# Exploring a minibinder's interface with an ATP-grasp protein

The target is an ATP-grasp domain-containing protein from Actinomycetes.

Target sequence: MRRVVVTGARGPAGASVARQLVERGHDVLGVDMNPAGDGPFQVLRVPPSLDPTYPDALFAAAHCWSADLIIPTVSEELTLPALQETSREWSVVIGPRSAVSIASDKWSTYRVLLEAGVPVPASTLGSSGWPAAAGALAGYDGPLVSKPRHGRGGRGVVVHPHPEPLGLTSDSIVQEFAPGTEYAVDLLVSSHWGTVDVVAVLEKTALAQGDVGNGTSVRRLAPGQPADVVAAASDAVLAIGLTGPADVDVRRRHDGSVVVLEINARLGAHSAHVPEICTGILDHYRVLATR

Its site combines a helix, neighbouring strands and surrounding loops.

Starting 80-residue minibinder: SKFKYAKIHIDIAEQFVEEHPDPPNLLSVVKLLYNTAKLVTEDDNKKQFLILIDKMIEKFKDFPEENKILKEAKEEALKN

Predicted starting complex, target first:
């Protein structure tokens, strides 16, 4: 029996893992800036993760709960120094500071993956403008995608049907558009061995009719398949030095080749399809010695 | 403890007590509040703290160890 605090507990990632933990007989307290909702666990209201008082609210909740484990599921909190601090009272399911910092910034992710030979869509900073096509997008005449450097879950993502000057800043990236199948790859990387202990591919199957942007349905693919997706996602998390749970977004180009879009250094929204990750977290992040 | 803000401690404890009528961790909560009592120096925070403490002293009168700590926390806050 574990006593667990789950952050973002009313969001998709937090709710998924919190439900799994309750179903396994663990005591779960959720925290969320918007605590209203359903589920077999209580949720306390905390400030937004960017509020300076958020870490103190989280740790007060963990203290009141007598927690032995904290599972962060809000991408923005992962870079907070208080959560990254090595001498803390709780086991925290969080990757190394350097890896989480790279994952939090889509430009940094792109640069590290490109240098490591991991397939990524050709990208420029938004401030490069047109004809920044002289850079990595040189000669590209297809649709463009613009995204904020920081953010998650497709927030602020815009597809531009034709290459054109976009007038963006260095707070954004601009990439080639990969129109094919999208996958969410759920991974768990052992901090002790540096190995990918769990990898599962979830194919996004329900893009909305009339189409764009609303993939809400997934199916889990056979172990080890597709091999190119498994390899790209595994190589991506290892290249940035990430440990712990990850959710990697992968798409196919028109020619069927794969590209890595994004690394989320936390559990994905569909982790109920991959119960091995919850099991692995409980095994890898054991109770700390008596305080 | 790593707690820096008395207001945040009070707000979290308030929510926790309201959501848990028979809290298995009441001892942990009252120890947090005792430490918070040493930090409540601003009038608005002290007023909120004392309202919470008085409510908890009445609510948990059948928990003698925890009730004693609540009364000690009240005395600490009043010294500030």

Binder helix 1 lays I8, I12 and F16 along the target helix, from T53 to W65, while binder helix 2 meets target H63 through S66. All structures and shifts in binding described here come from computation, and none has been checked by experiment. Each candidate is compared with the parent, the best design so far.

## K4N/I8D

What happens with K4N/I8D? The candidate ranks far worse and is discarded. Binder K4, in the opening loop, only grazes target D56, whereas I8 rests against T53, D56 and A57. The mutant cannot be placed reliably. Aspartate probably loses that packing and repels D56, although the two mutations are not separated.

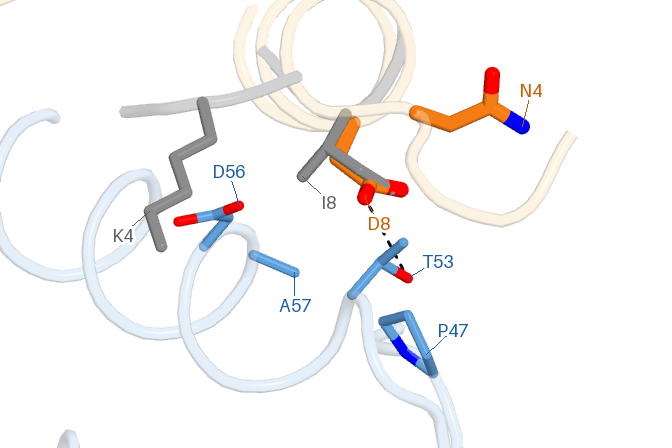
Binder K4N/I8D near target P47, T53, D56 and A57, with old side chains gray, new ones orange and target residues blue. Only one of the repeated predictions is pictured each time, with dashes for its possible hydrogen bonds; the text goes by what most predictions agree on, which may be fewer bonds.

## I8E/F16V/E19D

How does I8E/F16V/E19D in helix 1 compare? Predicted binding is far weaker, so the parent stays. No dependable arrangement emerges. Binder position 8 again turns acidic, and valine removes the F16 ring that lies against target L44, C64 and W65. Either seems likelier to matter than shortening E19, which only brushes target Q42 and L44.

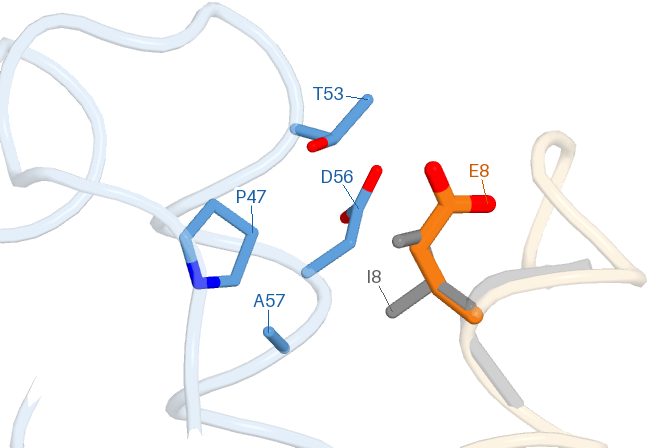
Binder I8E, overlaid on the parent's pose, near target P47, T53, D56 and A57.

## Q15K/N25H

Where does Q15K/N25H land? It scores far below the parent and is dropped. Binder Q15 in helix 1 and N25 in helix 2 hydrogen-bond to the backbone of target R45 and W65, respectively. Their replacements may not reproduce that amide geometry, and lysine could repel R45, but the mutant's placement is too uncertain to tell.

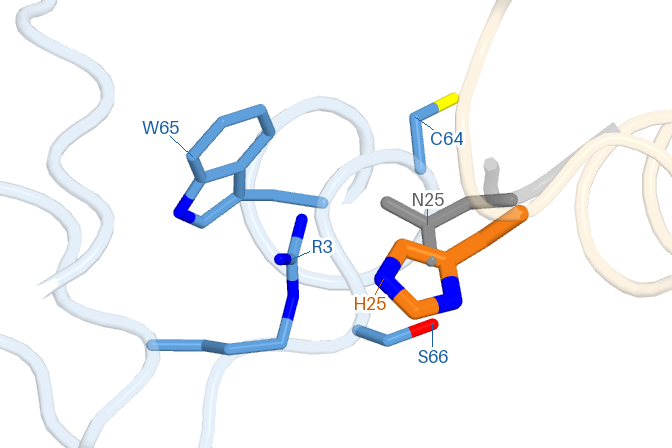
Binder N25H, overlaid on the parent's pose, near target R3, C64, W65 and S66.

## K2F

What does K2F do in the opening loop? It is expected to enhance affinity and is carried forward. The binder's lysine only skims target E89, and phenylalanine finds no consistent partner, so the contacts do not explain the gain.

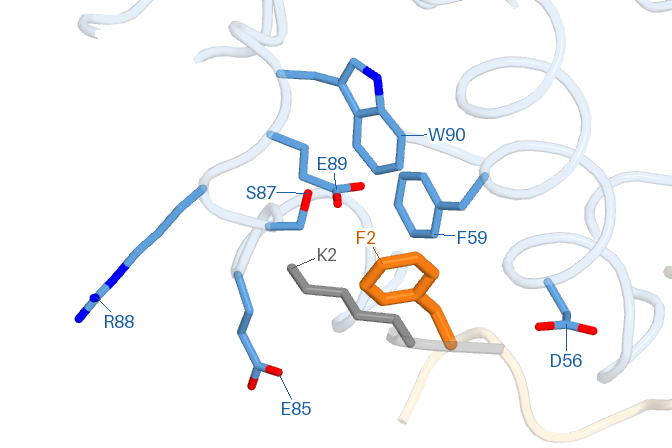
Binder K2F near target D56, F59, E89 and W90.

## S28G

How does S28G in helix 2 fare? Predicted binding is essentially unchanged, and the parent stays. Glycine gives up the binder serine's packing against target H63 and C64 and its hydrogen bond to S66, but retains the backbone bond to H63. New contacts from binder E19, P24 and N25 may compensate.

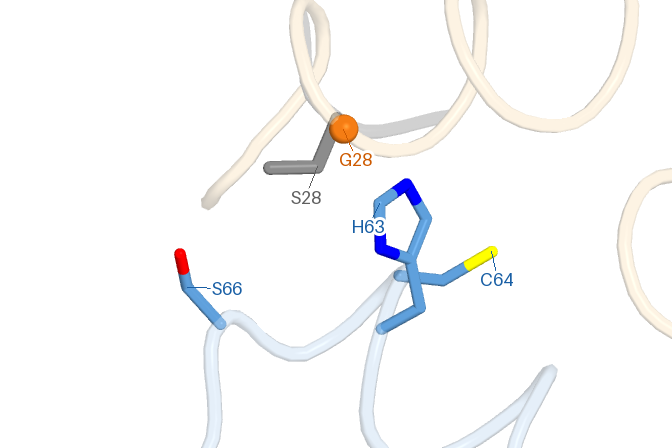
Binder S28G beside target H63, C64 and S66.

## F2W/A6P

What follows from F2W/A6P? The modelled interface improves, making this the new parent. Where binder F2 has no lasting contact, W2 nestles against target P55, D56, F59, A60 and W90 and hydrogen-bonds to E89. Binder L32 also reaches target A60. Position 6 in helix 1 has no stable contact before or after. Tryptophan's broad ring is the plausible cause, but an effect of proline on helix shape cannot be excluded.

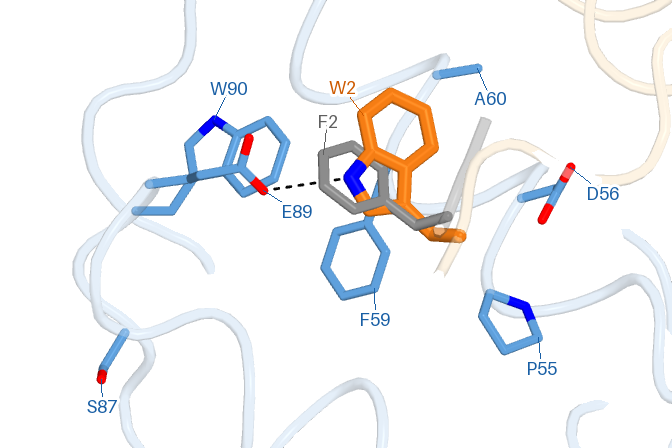
Binder F2W among target P55, D56, F59, A60, E89 and W90.

## S1Y

What about S1Y at the binder's tip? It ranks about the same and is not kept. Serine grazes target E85, while tyrosine settles nowhere, suggesting that a ring adds little here. Binder S28 and L32 gain contact with target C64 without evident benefit.

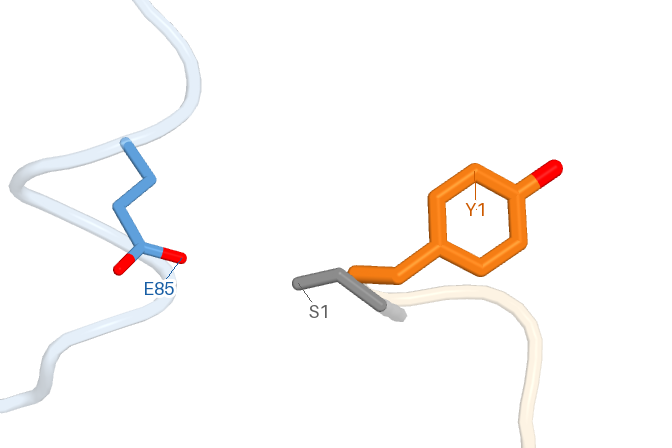
Binder S1Y near target E85.

## V17I/E18D/S28G

How does V17I/E18D/S28G perform? Predicted binding is stronger, and all three mutations are kept. Binder positions 17 and 18 in helix 1 make no persistent target contact in either form. G28 trades serine's hydrogen bonds for glancing contact with target H63, C64 and S66, and binder W2 loses its bond to target E89. These contacts leave the gain unexplained. Since S28G alone is neutral in an earlier parent, an indirect effect through helix 1 is possible.

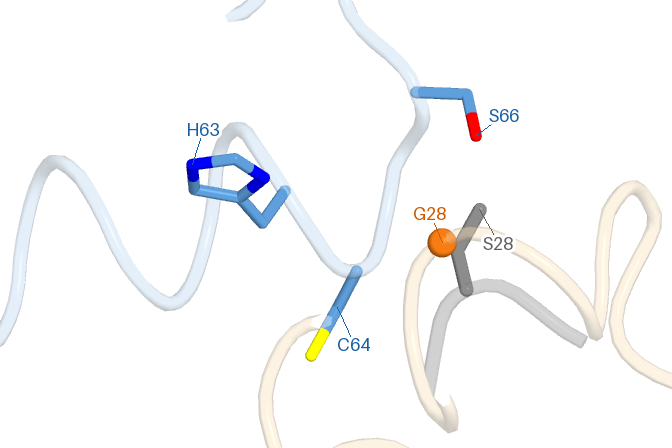
Binder S28G with target H63, C64 and S66.

## H20S

What is the effect of H20S, in the loop after helix 1? The candidate ranks worse, so histidine stays. Binder H20 lightly touches target Q42 and W65, but serine reaches only Q42. Even modest contact between the histidine and tryptophan rings may be useful.

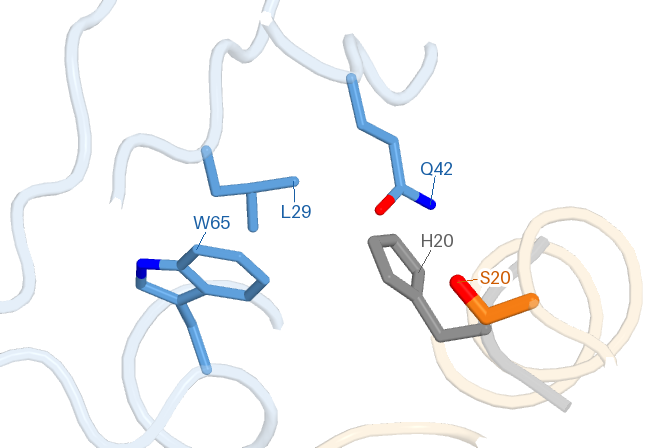
Binder H20S near target L29, Q42 and W65.

## Y5Q/I12L/G28Y

What comes of Y5Q/I12L/G28Y? The modelled interface deteriorates sharply, and the parent stands. In the binder's opening loop, Q5 loses tyrosine's contact with target T53 and the backbone bond to D56. Binder I12 spans target A57, A60 and A61, whereas leucine reaches only A57. Y28 adds packing against target C64 and S66, but binder H9 and L32 lose theirs against D56 and A60, respectively. Leucine's branching may fit the alanine patch poorly, or bulky Y28 may displace helix 2. No single cause is isolated.

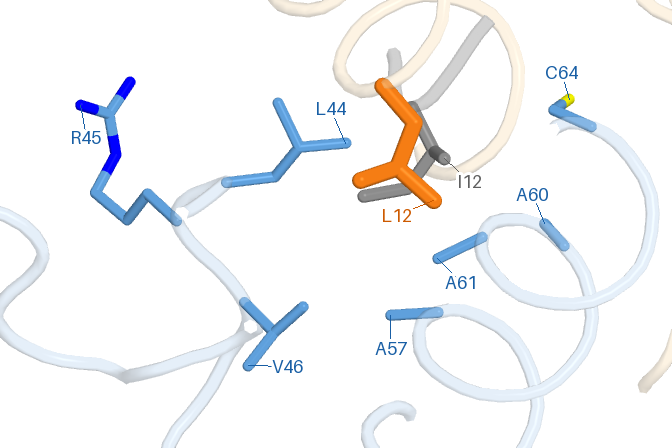
Binder I12L near target L44, A57, A60 and A61.

## N35K

How does N35K in helix 2 compare? It scores above the parent and replaces it. The binder's asparagine has no regular partner, while lysine lies against target H63, probably because its longer hydrocarbon stem can reach the ring. Binder F16 also picks up target L29.

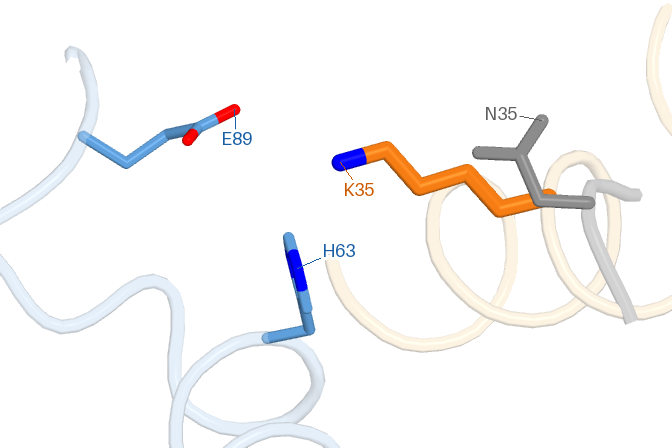
Binder N35K near target H63 and E89.

## W2N/H20I/K35N

What results from W2N/H20I/K35N? It is expected to reduce affinity greatly and is set aside. Binder W2 covers target P55, D56, F59 and H63, while asparagine merely brushes D56. I20 touches target Q42 but loses histidine's hydrogen bond there and its packing against W65. K35N reverses a favorable mutation and gives up contact with H63. These losses probably add up, despite new contacts from binder P24 and G28.

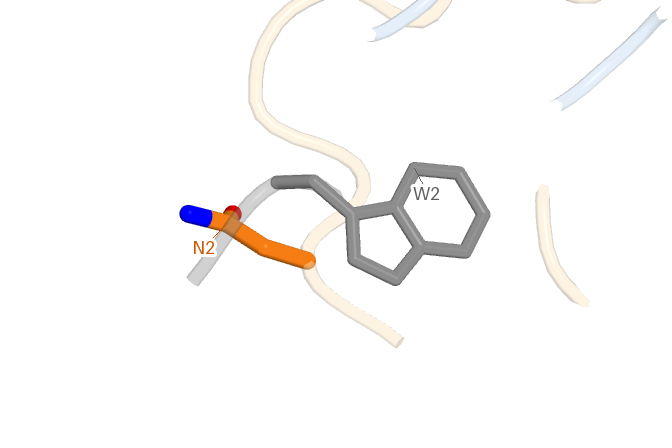
Binder W2N, with the parent overlaid on the candidate's pose and no target residues drawn.

## I12E/K35S

Where does I12E/K35S rank? Far worse than the parent, which is retained. The parent's I12 covers target A57, A60 and A61, and its K35 meets H63, but the mutant has no trustworthy placement. Burying glutamate against alanine methyl groups is probably costly, and shortening residue 35 may add to the loss.

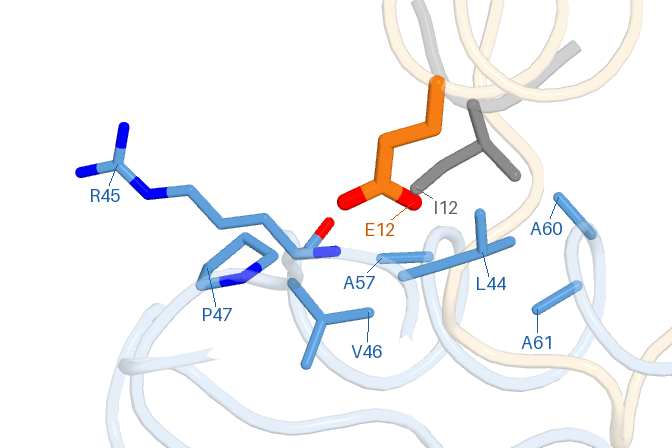
Binder I12E, overlaid on the parent's pose, near target A57, A60 and A61.

## H9L/F16K/K35N

What does H9L/F16K/K35N bring? Predicted binding is much weaker, so the candidate is dropped. In binder helix 1, L9 swaps histidine's hydrogen bond to target D56 for packing against A60. K16 retains target C64 and W65 but loses L29 and L44, a greasy patch that probably prefers phenylalanine. Binder residue 35 again loses target H63. The binder shifts, and its W2 leaves target P55, D56 and F59. Each mutation's share is unresolved.

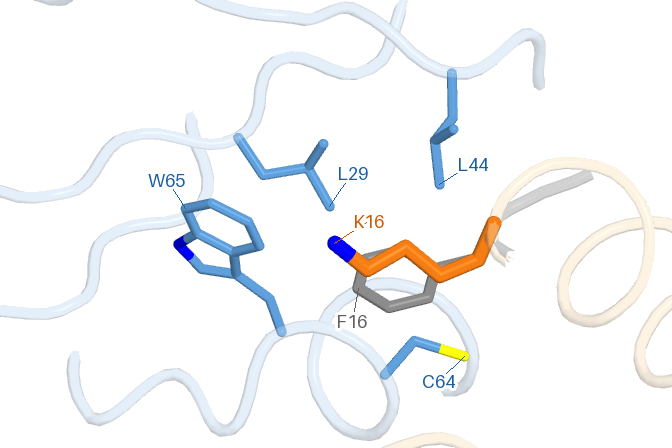
Binder F16K near target L29, L44, C64 and W65.

## What this target wants

The best design carries K2W/A6P/V17I/E18D/S28G/N35K and ranks far better than the start, with a confidently predicted interface.

Final sequence: SWFKYPKIHIDIAEQFIDEHPDPPNLLGVVKLLYKTAKLVTEDDNKKQFLILIDKMIEKFKDFPEENKILKEAKEEALKN

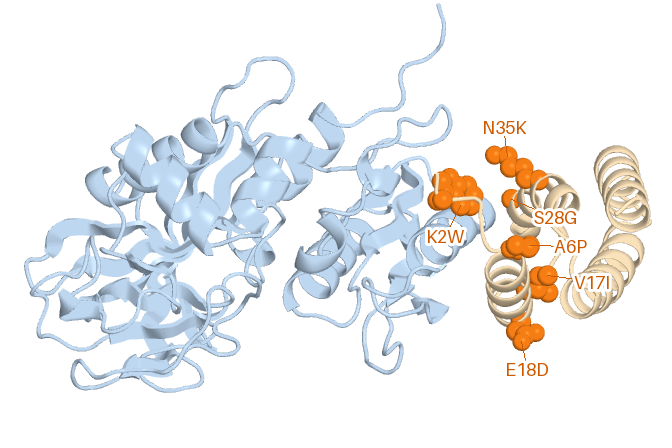
The final complex, with the target pale blue, the binder pale orange and side chains that differ from the start as orange spheres.

The predictions favor a hydrophobic stripe on binder helix 1: I8 against target T53 and A57, I12 over the alanine patch, and aromatic F16 among target L29, L44, C64 and W65. Around it, they favor binder W2 near target P55 and F59, Y5 near T53, and the long side chains of L32 and K35 against H63. Binder H9, Q15 and H20 supply hydrogen bonds to target D56, the R45 backbone and Q42, respectively. Serine and glycine both suit binder position 28.

The predictions argue against acids at binder positions 8 and 12, valine or lysine at 16, and small polar residues at 2, 20 and 35. Replacing Q15 and N25, or combining leucine at 12 with bulk at 28, also looks risky. Of these warnings, only those for serine at 20 and asparagine at 35 rest on single mutations, and the rest are inferred from combinations.